Mutations in an antibody Fv designed against a Tox-MPTase3 domain-containing protein

The target is a Tox-MPTase3 domain-containing protein from Alphaproteobacteria: MRMSFVDQALFRKFRTYVKDDMPEVAKVGKIRRAFQRYGQLDRASLERALRWGEQPTIDVTPLSGSYGEFVPTPGNNVIKIDTDLVRKFEAGTDLVKTRSGAKVHLAGVTILHEMIHWADNIDGTDYPGEEGEKFERMVYGKVLHL

The starting Fv, with each chain numbered sequentially, is: VH: QVQLQESGPGLVAPSQSLSITCTVSGFSLTSYVVNWVRQPPGKGLEWLGMIDTDGDTYYNSALKSRLSISKDNSKSQVFLKMNSLHTDDTARYYCARFTELFLRYWGQGTTVTVSS VL: DIVLTQSPASLSASVGETVTITCRASGNILRRLAWYQQKQGKSPQLLVYYANRLADGVPSRFSGSGSGTQYSLKINSLQPDDFGSYYCQHNFFPLTFGGGTKLEIK

This is the structural model for those sequences.
Amino acid sequence: MRMSFVDQALFRKFRTYVKDDMPEVAKVGKIRRAFQRYGQLDRASLERALRWGEQPTIDVTPLSGSYGEFVPTPGNNVIKIDTDLVRKFEAGTDLVKTRSGAKVHLAGVTILHEMIHWADNIDGTDYPGEEGEKFERMVYGKVLHL
Amino acid sequence: QVQLQESGPGLVAPSQSLSITCTVSGFSLTSYVVNWVRQPPGKGLEWLGMIDTDGDTYYNSALKSRLSISKDNSKSQVFLKMNSLHTDDTARYYCARFTELFLRYWGQGTTVTVSS
Amino acid sequence: DIVLTQSPASLSASVGETVTITCRASGNILRRLAWYQQKQGKSPQLLVYYANRLADGVPSRFSGSGSGTQYSLKINSLQPDDFGSYYCQHNFFPLTFGGGTKLEIK
């Protein structure tokens, strides 16, 4: 994963989270299986995508009515995340509970949700929307919201 | 009343080092990112680099080997250092602050001439 | 690195005319584009950000447009105070300015 210099400088807690914490997600067996199942992405490709400096790009931008967005066009490697959600992450106010009661960062959940669509789009055609929700139900027990 | 003001040496010899100080007021360096931009006489703007609130630095890739940006939060000062100067480094040097991802506040700039 | 190509490099126009300046990116910059005005001997001033949003205090005769790799700044009803240089700038990968457009009043 990579971010523009401007986003890195303005959202530094989020930059550190994407750089240092997101790669650790690949150590979670349930997350690897969910990416294999819903994103058609093997372990090695998931680990590479989560490595700092690799595609996809995380673009912090204002969104209307969503936490994140991936547009499934050929060759698109940009995942958008809502600026207000990233500001909540910076303030520590994006924490939500899974079905089991564990607290997770909704910003991180949103990145992984959109990564499912990015991964499925690598070979051309994608189903927008549903596979990200299936990922959340498998990993977190429900679709997560603030 | 956000203000930025650059101060520099004016005239510097080739192969030596340039040091410029940006003094800021009306905001904290712990809350805002400061950028450096230069403009050669009669030419366009060139981004040099920036320093974030933690002191992490980001540089123009073509100039990175010669640039160093640092700051002192308690003095409200940002520093630009450039080594191994060439006559092509003659320019007006600006510091500027982000607002909403873009450079809203600029200093007046300071002219540096690199000449024998 | 994404390069911005700005055109024209210079432009002469009369007061009251409408002018358009263009900025082309070598890759998609996702509307992360600003326009700056620099009057002779002054610091740059932000005019437009996010391709089409006017900065506070900028007259509505300035407008920005574009997406992807192609962007424009339009100045309607040119005033004497509008002469100077105009720069586009993206902040996607990394921060880069266009080469500038010098606007001279005829």

All structures and binding outcomes here are computational predictions, and none comes from an experiment.

With heavy-chain T53V and D54W and light-chain L95R in place, the target is predicted to be engaged far worse than by the starting design. Originally, heavy-chain T53 hydrogen-bonds to target R12, D54 forms a salt bridge with it, and light-chain L95 rests against target V6. The mutant cannot be placed reliably. Removing polar partners of the arginine and putting a charge beside the valine may both contribute.

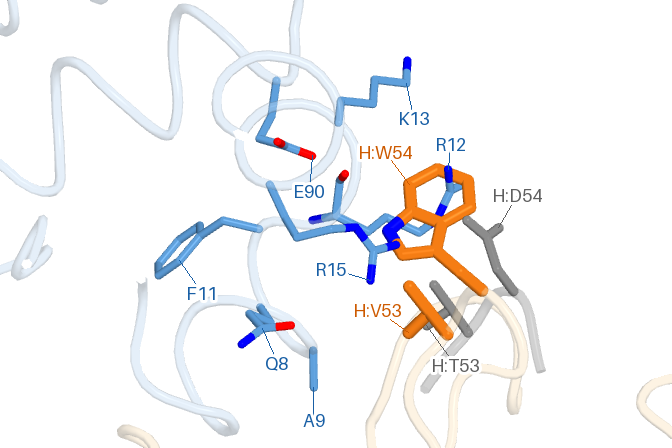
Heavy-chain D54W and T53V laid onto the earlier pose near target R12, K13 and R15, with old side chains gray, new ones orange and target residues blue. Only one of the repeated predictions is pictured each time, with dashes for its possible hydrogen bonds; the description keeps to bonds found in a majority of the models.

Against the starting design, light-chain R32N is predicted to leave the Fv a far poorer binder. The arginine forms salt bridges with target D7 and D59 and hydrogen-bonds to the backbone of target V60. Asparagine, short and neutral, probably cannot maintain this network, and no dependable binding mode emerges.

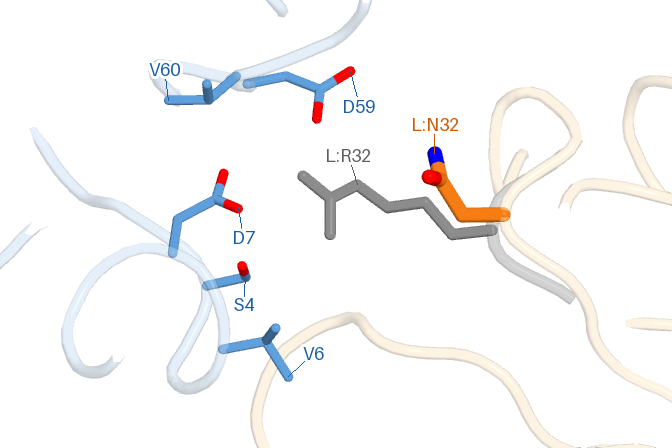
Light-chain R32N laid onto the earlier pose near target D7, D59 and V60.

Predicted affinity after light-chain R32K and F93W is greatly reduced. Lysine keeps the charge facing target D7 and D59 but lacks arginine's branched hydrogen-bonding group, while tryptophan adds bulk where phenylalanine lies against target R2, M3, S4 and T57. The mutant's placement is uncertain, and either change could be responsible.

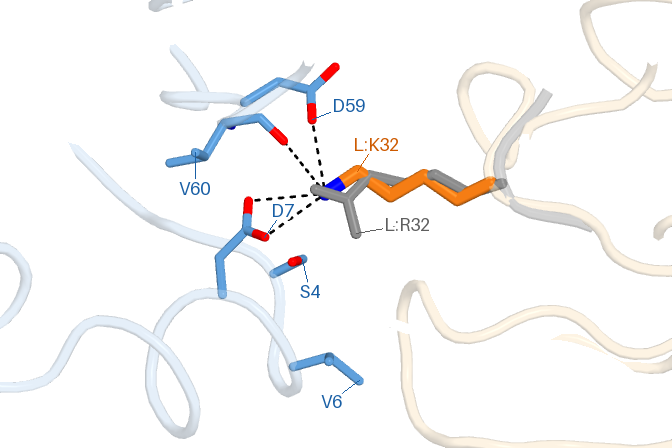
Light-chain R32K with target D7, D59 and V60.

In the light-chain L30N mutant, modelled binding is enhanced. Leucine touches target D59 and V78, whereas asparagine keeps only the V78 contact. Elsewhere, heavy-chain D52 gains a salt bridge with target R12. That gain, or the removal of a nonpolar group from beside an aspartate, may explain the improvement. The mutation is carried forward.

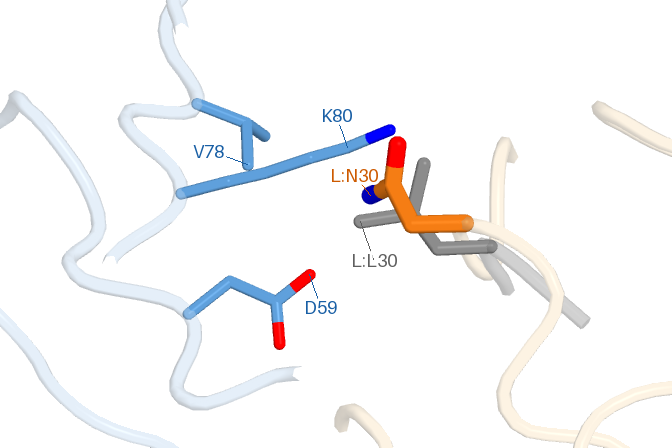
Light-chain L30N with target D59, V78 and K80.

With heavy-chain V33L and light-chain F92N in place, computed engagement is far worse than for the best design so far. Heavy-chain V33 sits against target A9, and light-chain F92 covers target T57 and D59. Leucine may crowd the helix and asparagine may cover the strand poorly, but there is no reliable complex to inspect.

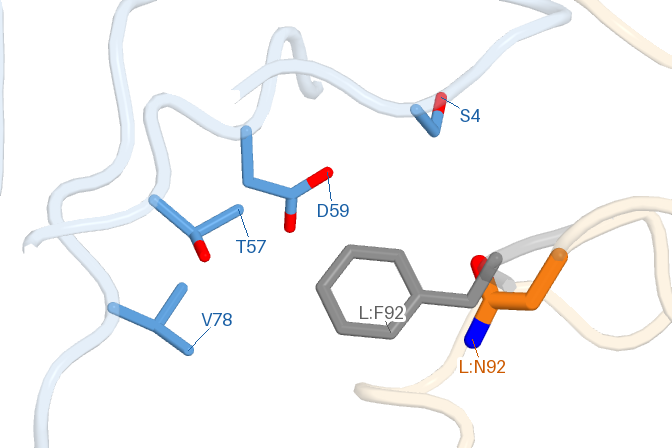
Light-chain F92N with target T57, D59 and V78.

Against the best design so far, heavy-chain V33T with light-chain R32K is predicted to give a much poorer binder. Threonine brings a hydroxyl to the nonpolar contact with target A9, and lysine again replaces the partner of target D7 and D59. Neither lysine mutant adopts a convincing pose, which casts suspicion on that substitution without isolating it.

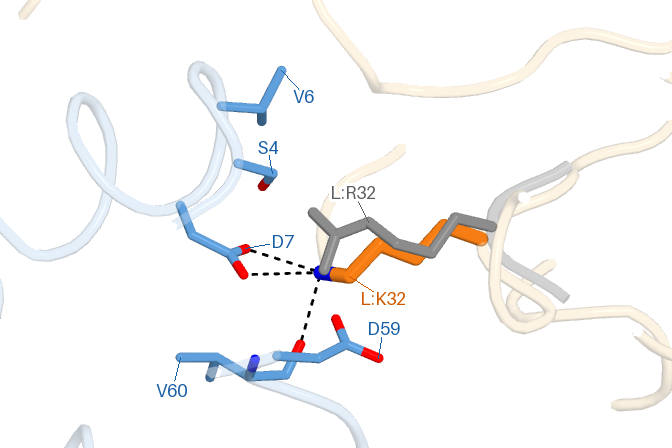
Light-chain R32K with target S4, V6, D7, D59 and V60.

Expected affinity after heavy-chain D56Q and Y58M and light-chain F92R is sharply reduced. The heavy chain gives up a carboxylate paired with target R12 and R15, and a ring lying against target F5, Q8 and A9. The light chain loses its ring over target T57 and D59. The new contacts cannot be assigned, and the effects cannot be separated.

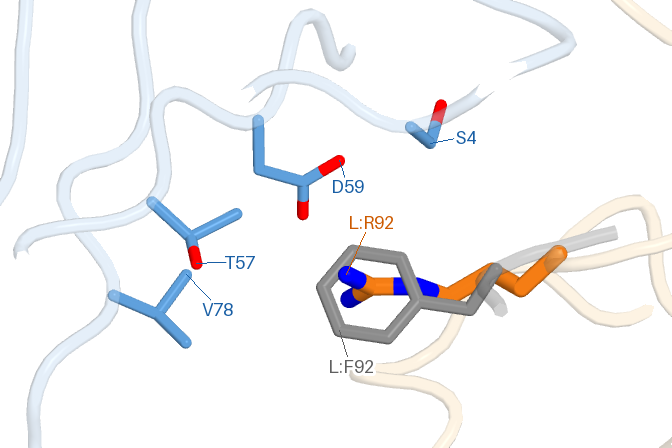
Light-chain F92R with target T57, D59 and V78.

In the mutant carrying heavy-chain T53E and Y58N, predicted binding is greatly diminished. By this stage the threonine only grazes target R12, while the tyrosine lies against target F5, Q8 and A9. Losing the ring seems the likelier cause, although the mutant has no settled pose and the glutamate may also matter.

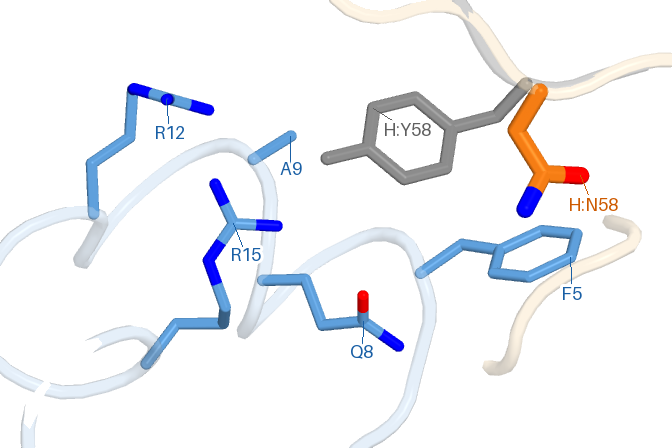
Heavy-chain Y58N laid onto the earlier pose near target F5, Q8 and A9.

With heavy-chain D54E and light-chain N30Y in place, the target is predicted to be engaged better than by the best design so far. Heavy-chain E54 still touches target R12 but loses the salt bridge. Light-chain Y30 keeps the contact with target V78 and adds a hydrogen bond to target N76, so its longer reach may help. Both mutations are carried forward.

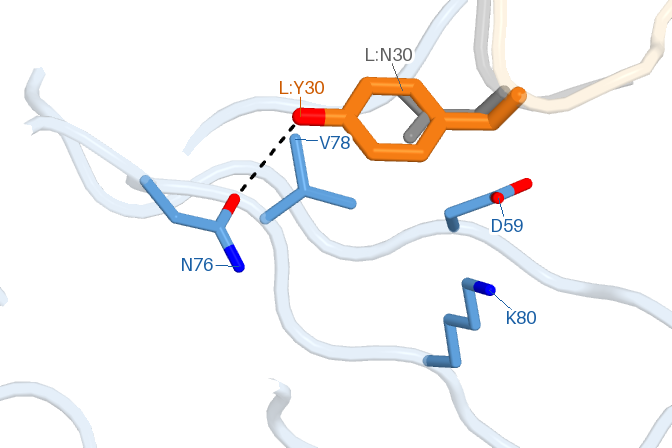
Light-chain N30Y with target N76 and V78.

Against the best design so far, heavy-chain Y58Q with light-chain Y30L is expected to yield a far poorer binder. The replaced heavy-chain tyrosine covers target F5, Q8 and A9 and hydrogen-bonds to target R15, and the light-chain one reaches target N76 and V78. The mutant has no well-defined placement. Since the starting design accommodates light-chain L30, suspicion falls more on the glutamine.

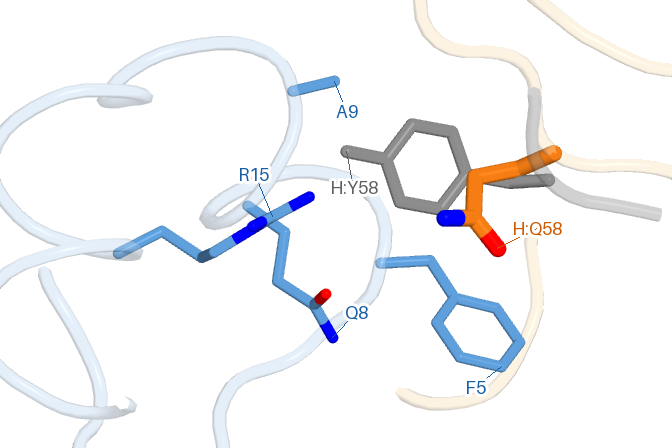
Heavy-chain Y58Q with target F5, Q8, A9 and R15.

Computed affinity after light-chain N91L and F92L is much reduced. The asparagine contacts target V6, and the phenylalanine contacts target T57 and D59. Leucine might seem a natural partner for valine, yet no trustworthy complex results. Side-chain shape or loop conformation may matter more here than hydrophobicity.

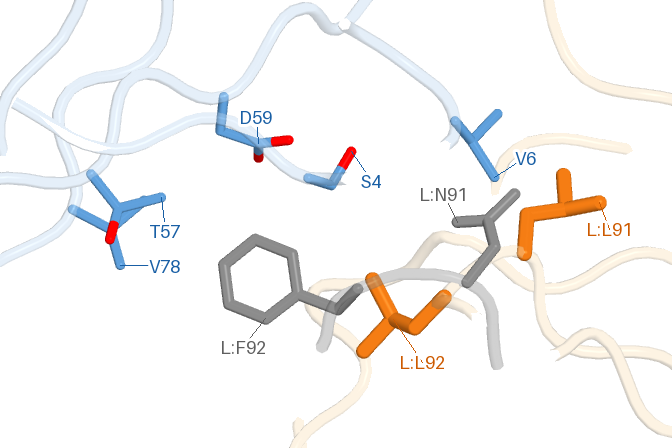
Light-chain N91L and F92L with target V6, T57 and D59.

In the heavy-chain F98I mutant, predicted binding is enhanced. Both side chains lie against target V6 and L10, so the contacts alone do not explain the gain. The smaller, branched isoleucine may fit this nonpolar face of the helix more comfortably. The mutation is retained.

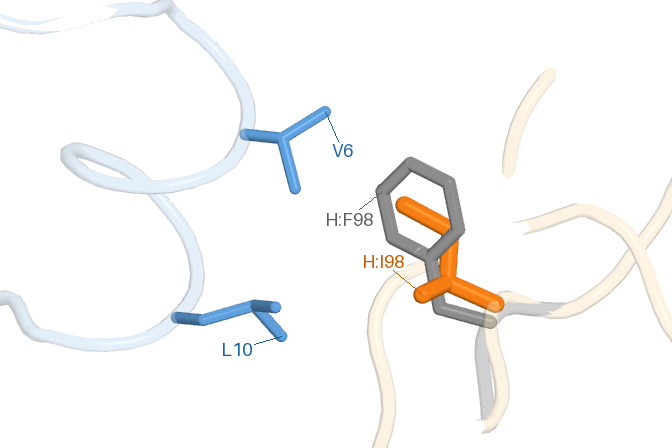
Heavy-chain F98I with target V6 and L10.

With heavy-chain Y58W and light-chain P94S in place, modelled engagement is better than for the best design so far. Tryptophan keeps the contacts with target F5, Q8 and A9, lies against target R15, and hydrogen-bonds to Q8 instead of R15. Serine touches target F5 as proline did. Next to it, the light-chain F93 backbone gains hydrogen bonds to target S4 and the backbone of target F5, perhaps because removing proline lets the loop adjust. Heavy-chain D52 gains a salt bridge with target R15, while light-chain R32 loses a hydrogen bond to target S4. Both mutations are kept, though their separate contributions are unknown.

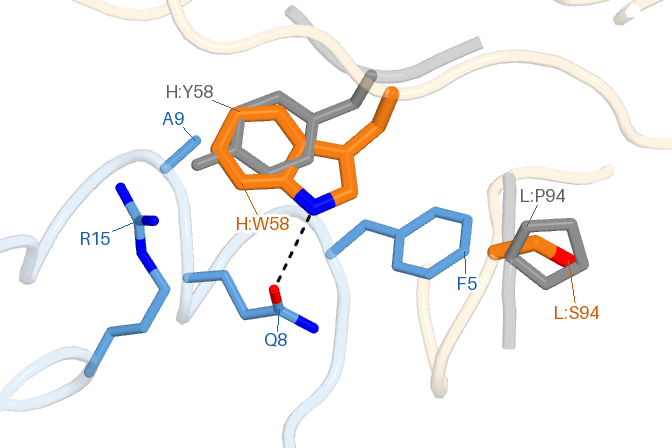
Heavy-chain Y58W and light-chain P94S with target F5, Q8, A9 and R15.

Against the best design so far, heavy-chain W58H with light-chain R32I and N91L is predicted to make a far poorer binder. Histidine offers the target helix less surface, isoleucine cannot pair with target D7 or D59, and leucine replaces a partner of target V6. The binding mode is unresolved. Given the effect of light-chain R32N alone, losing the arginine may be enough.

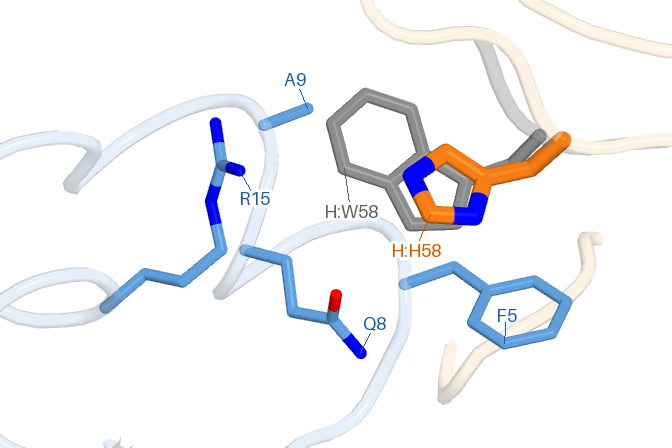
Heavy-chain W58H laid onto the earlier pose near target F5, Q8, A9 and R15.

Predicted affinity after heavy-chain L101A and light-chain R31E and L95I is improved. Alanine largely gives up leucine's contacts with target V6 and L10, while light-chain I95 stays against V6. Light-chain R31 had no steady partner, but E31 forms a salt bridge with target K80, so the charge reversal plausibly helps. Heavy-chain E100 also gains a salt bridge with target R87, and light-chain Y50 now touches target T61 and hydrogen-bonds to the backbone of target V60. These gains appear to outweigh the lost contact of heavy-chain W47 with target F5 and the lost hydrogen bond of heavy-chain W58 to target Q8. All three mutations are carried forward.

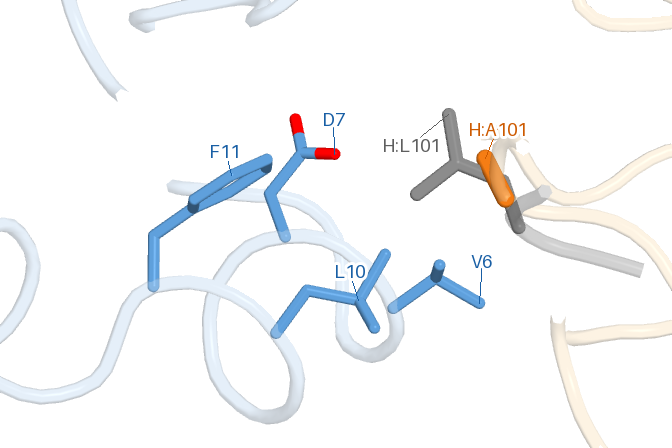
Heavy-chain L101A with target V6 and L10.

In the mutant carrying heavy-chain W58R and A101Y, modelled binding is diminished. Tyrosine reaches well beyond alanine, touching target V6, L10, F11 and T83 and hydrogen-bonding to T83 and the V60 backbone. Of tryptophan's contacts, however, arginine keeps only target F5, and it brings a positive charge close to target R15. Heavy-chain W47 regains target F5, but heavy-chain V33 and M50 lose target L10 and A9, respectively, and heavy-chain D52 loses its salt bridge with R15. Repulsion and looser packing probably outweigh the new contacts, and neither mutation is kept.

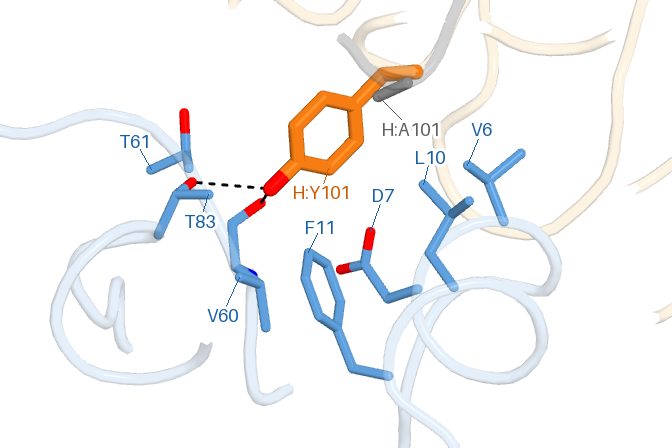
Heavy-chain A101Y with target V6, L10, F11, V60 and T83.

The best design overall carries heavy-chain D54E, Y58W, F98I and L101A and light-chain L30Y, R31E, P94S and L95I. It has a confidently modelled interface and is predicted to bind far better than the starting design.

Its sequence is: VH: QVQLQESGPGLVAPSQSLSITCTVSGFSLTSYVVNWVRQPPGKGLEWLGMIDTEGDTWYNSALKSRLSISKDNSKSQVFLKMNSLHTDDTARYYCARITEAFLRYWGQGTTVTVSS VL: DIVLTQSPASLSASVGETVTITCRASGNIYERLAWYQQKQGKSPQLLVYYANRLADGVPSRFSGSGSGTQYSLKINSLQPDDFGSYYCQHNFFSITFGGGTKLEIK

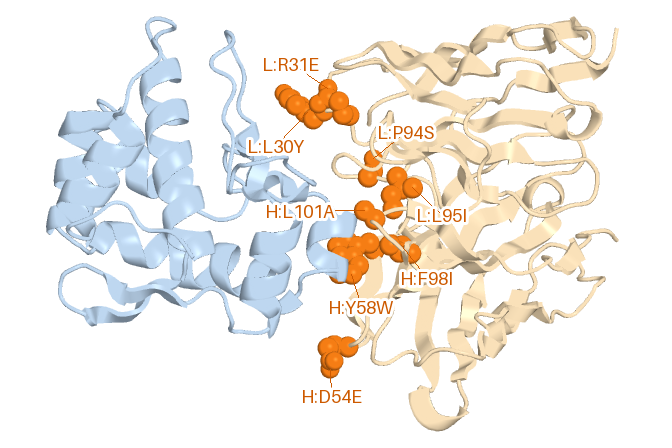
The final complex, with the target pale blue, the binder pale orange and side chains that differ from the start as orange spheres.

The predictions favor a binder that covers target F5, V6, A9 and L10 with well-fitted nonpolar side chains and surrounds them with complementary charges. In the heavy chain, this means isoleucine over phenylalanine at 98 and, judging from combined mutations, valine at 33 and a large aromatic at 58, with alanine sufficient at 101. Heavy-chain D52 and D56 pair with target R12 and R15, and heavy-chain E100 with target R87. In the light chain, the clearest preference is arginine at 32, facing target D7 and D59. The favored light chain also has tyrosine at 30 against target V78, glutamate at 31 beside target K80, N91 and I95 against target V6, and phenylalanines at 92 and 93 over target T57. The predictions argue against replacing light-chain R32 and, less conclusively, against removing the ring at light-chain 92 or placing a smaller or positively charged side chain at heavy-chain 58.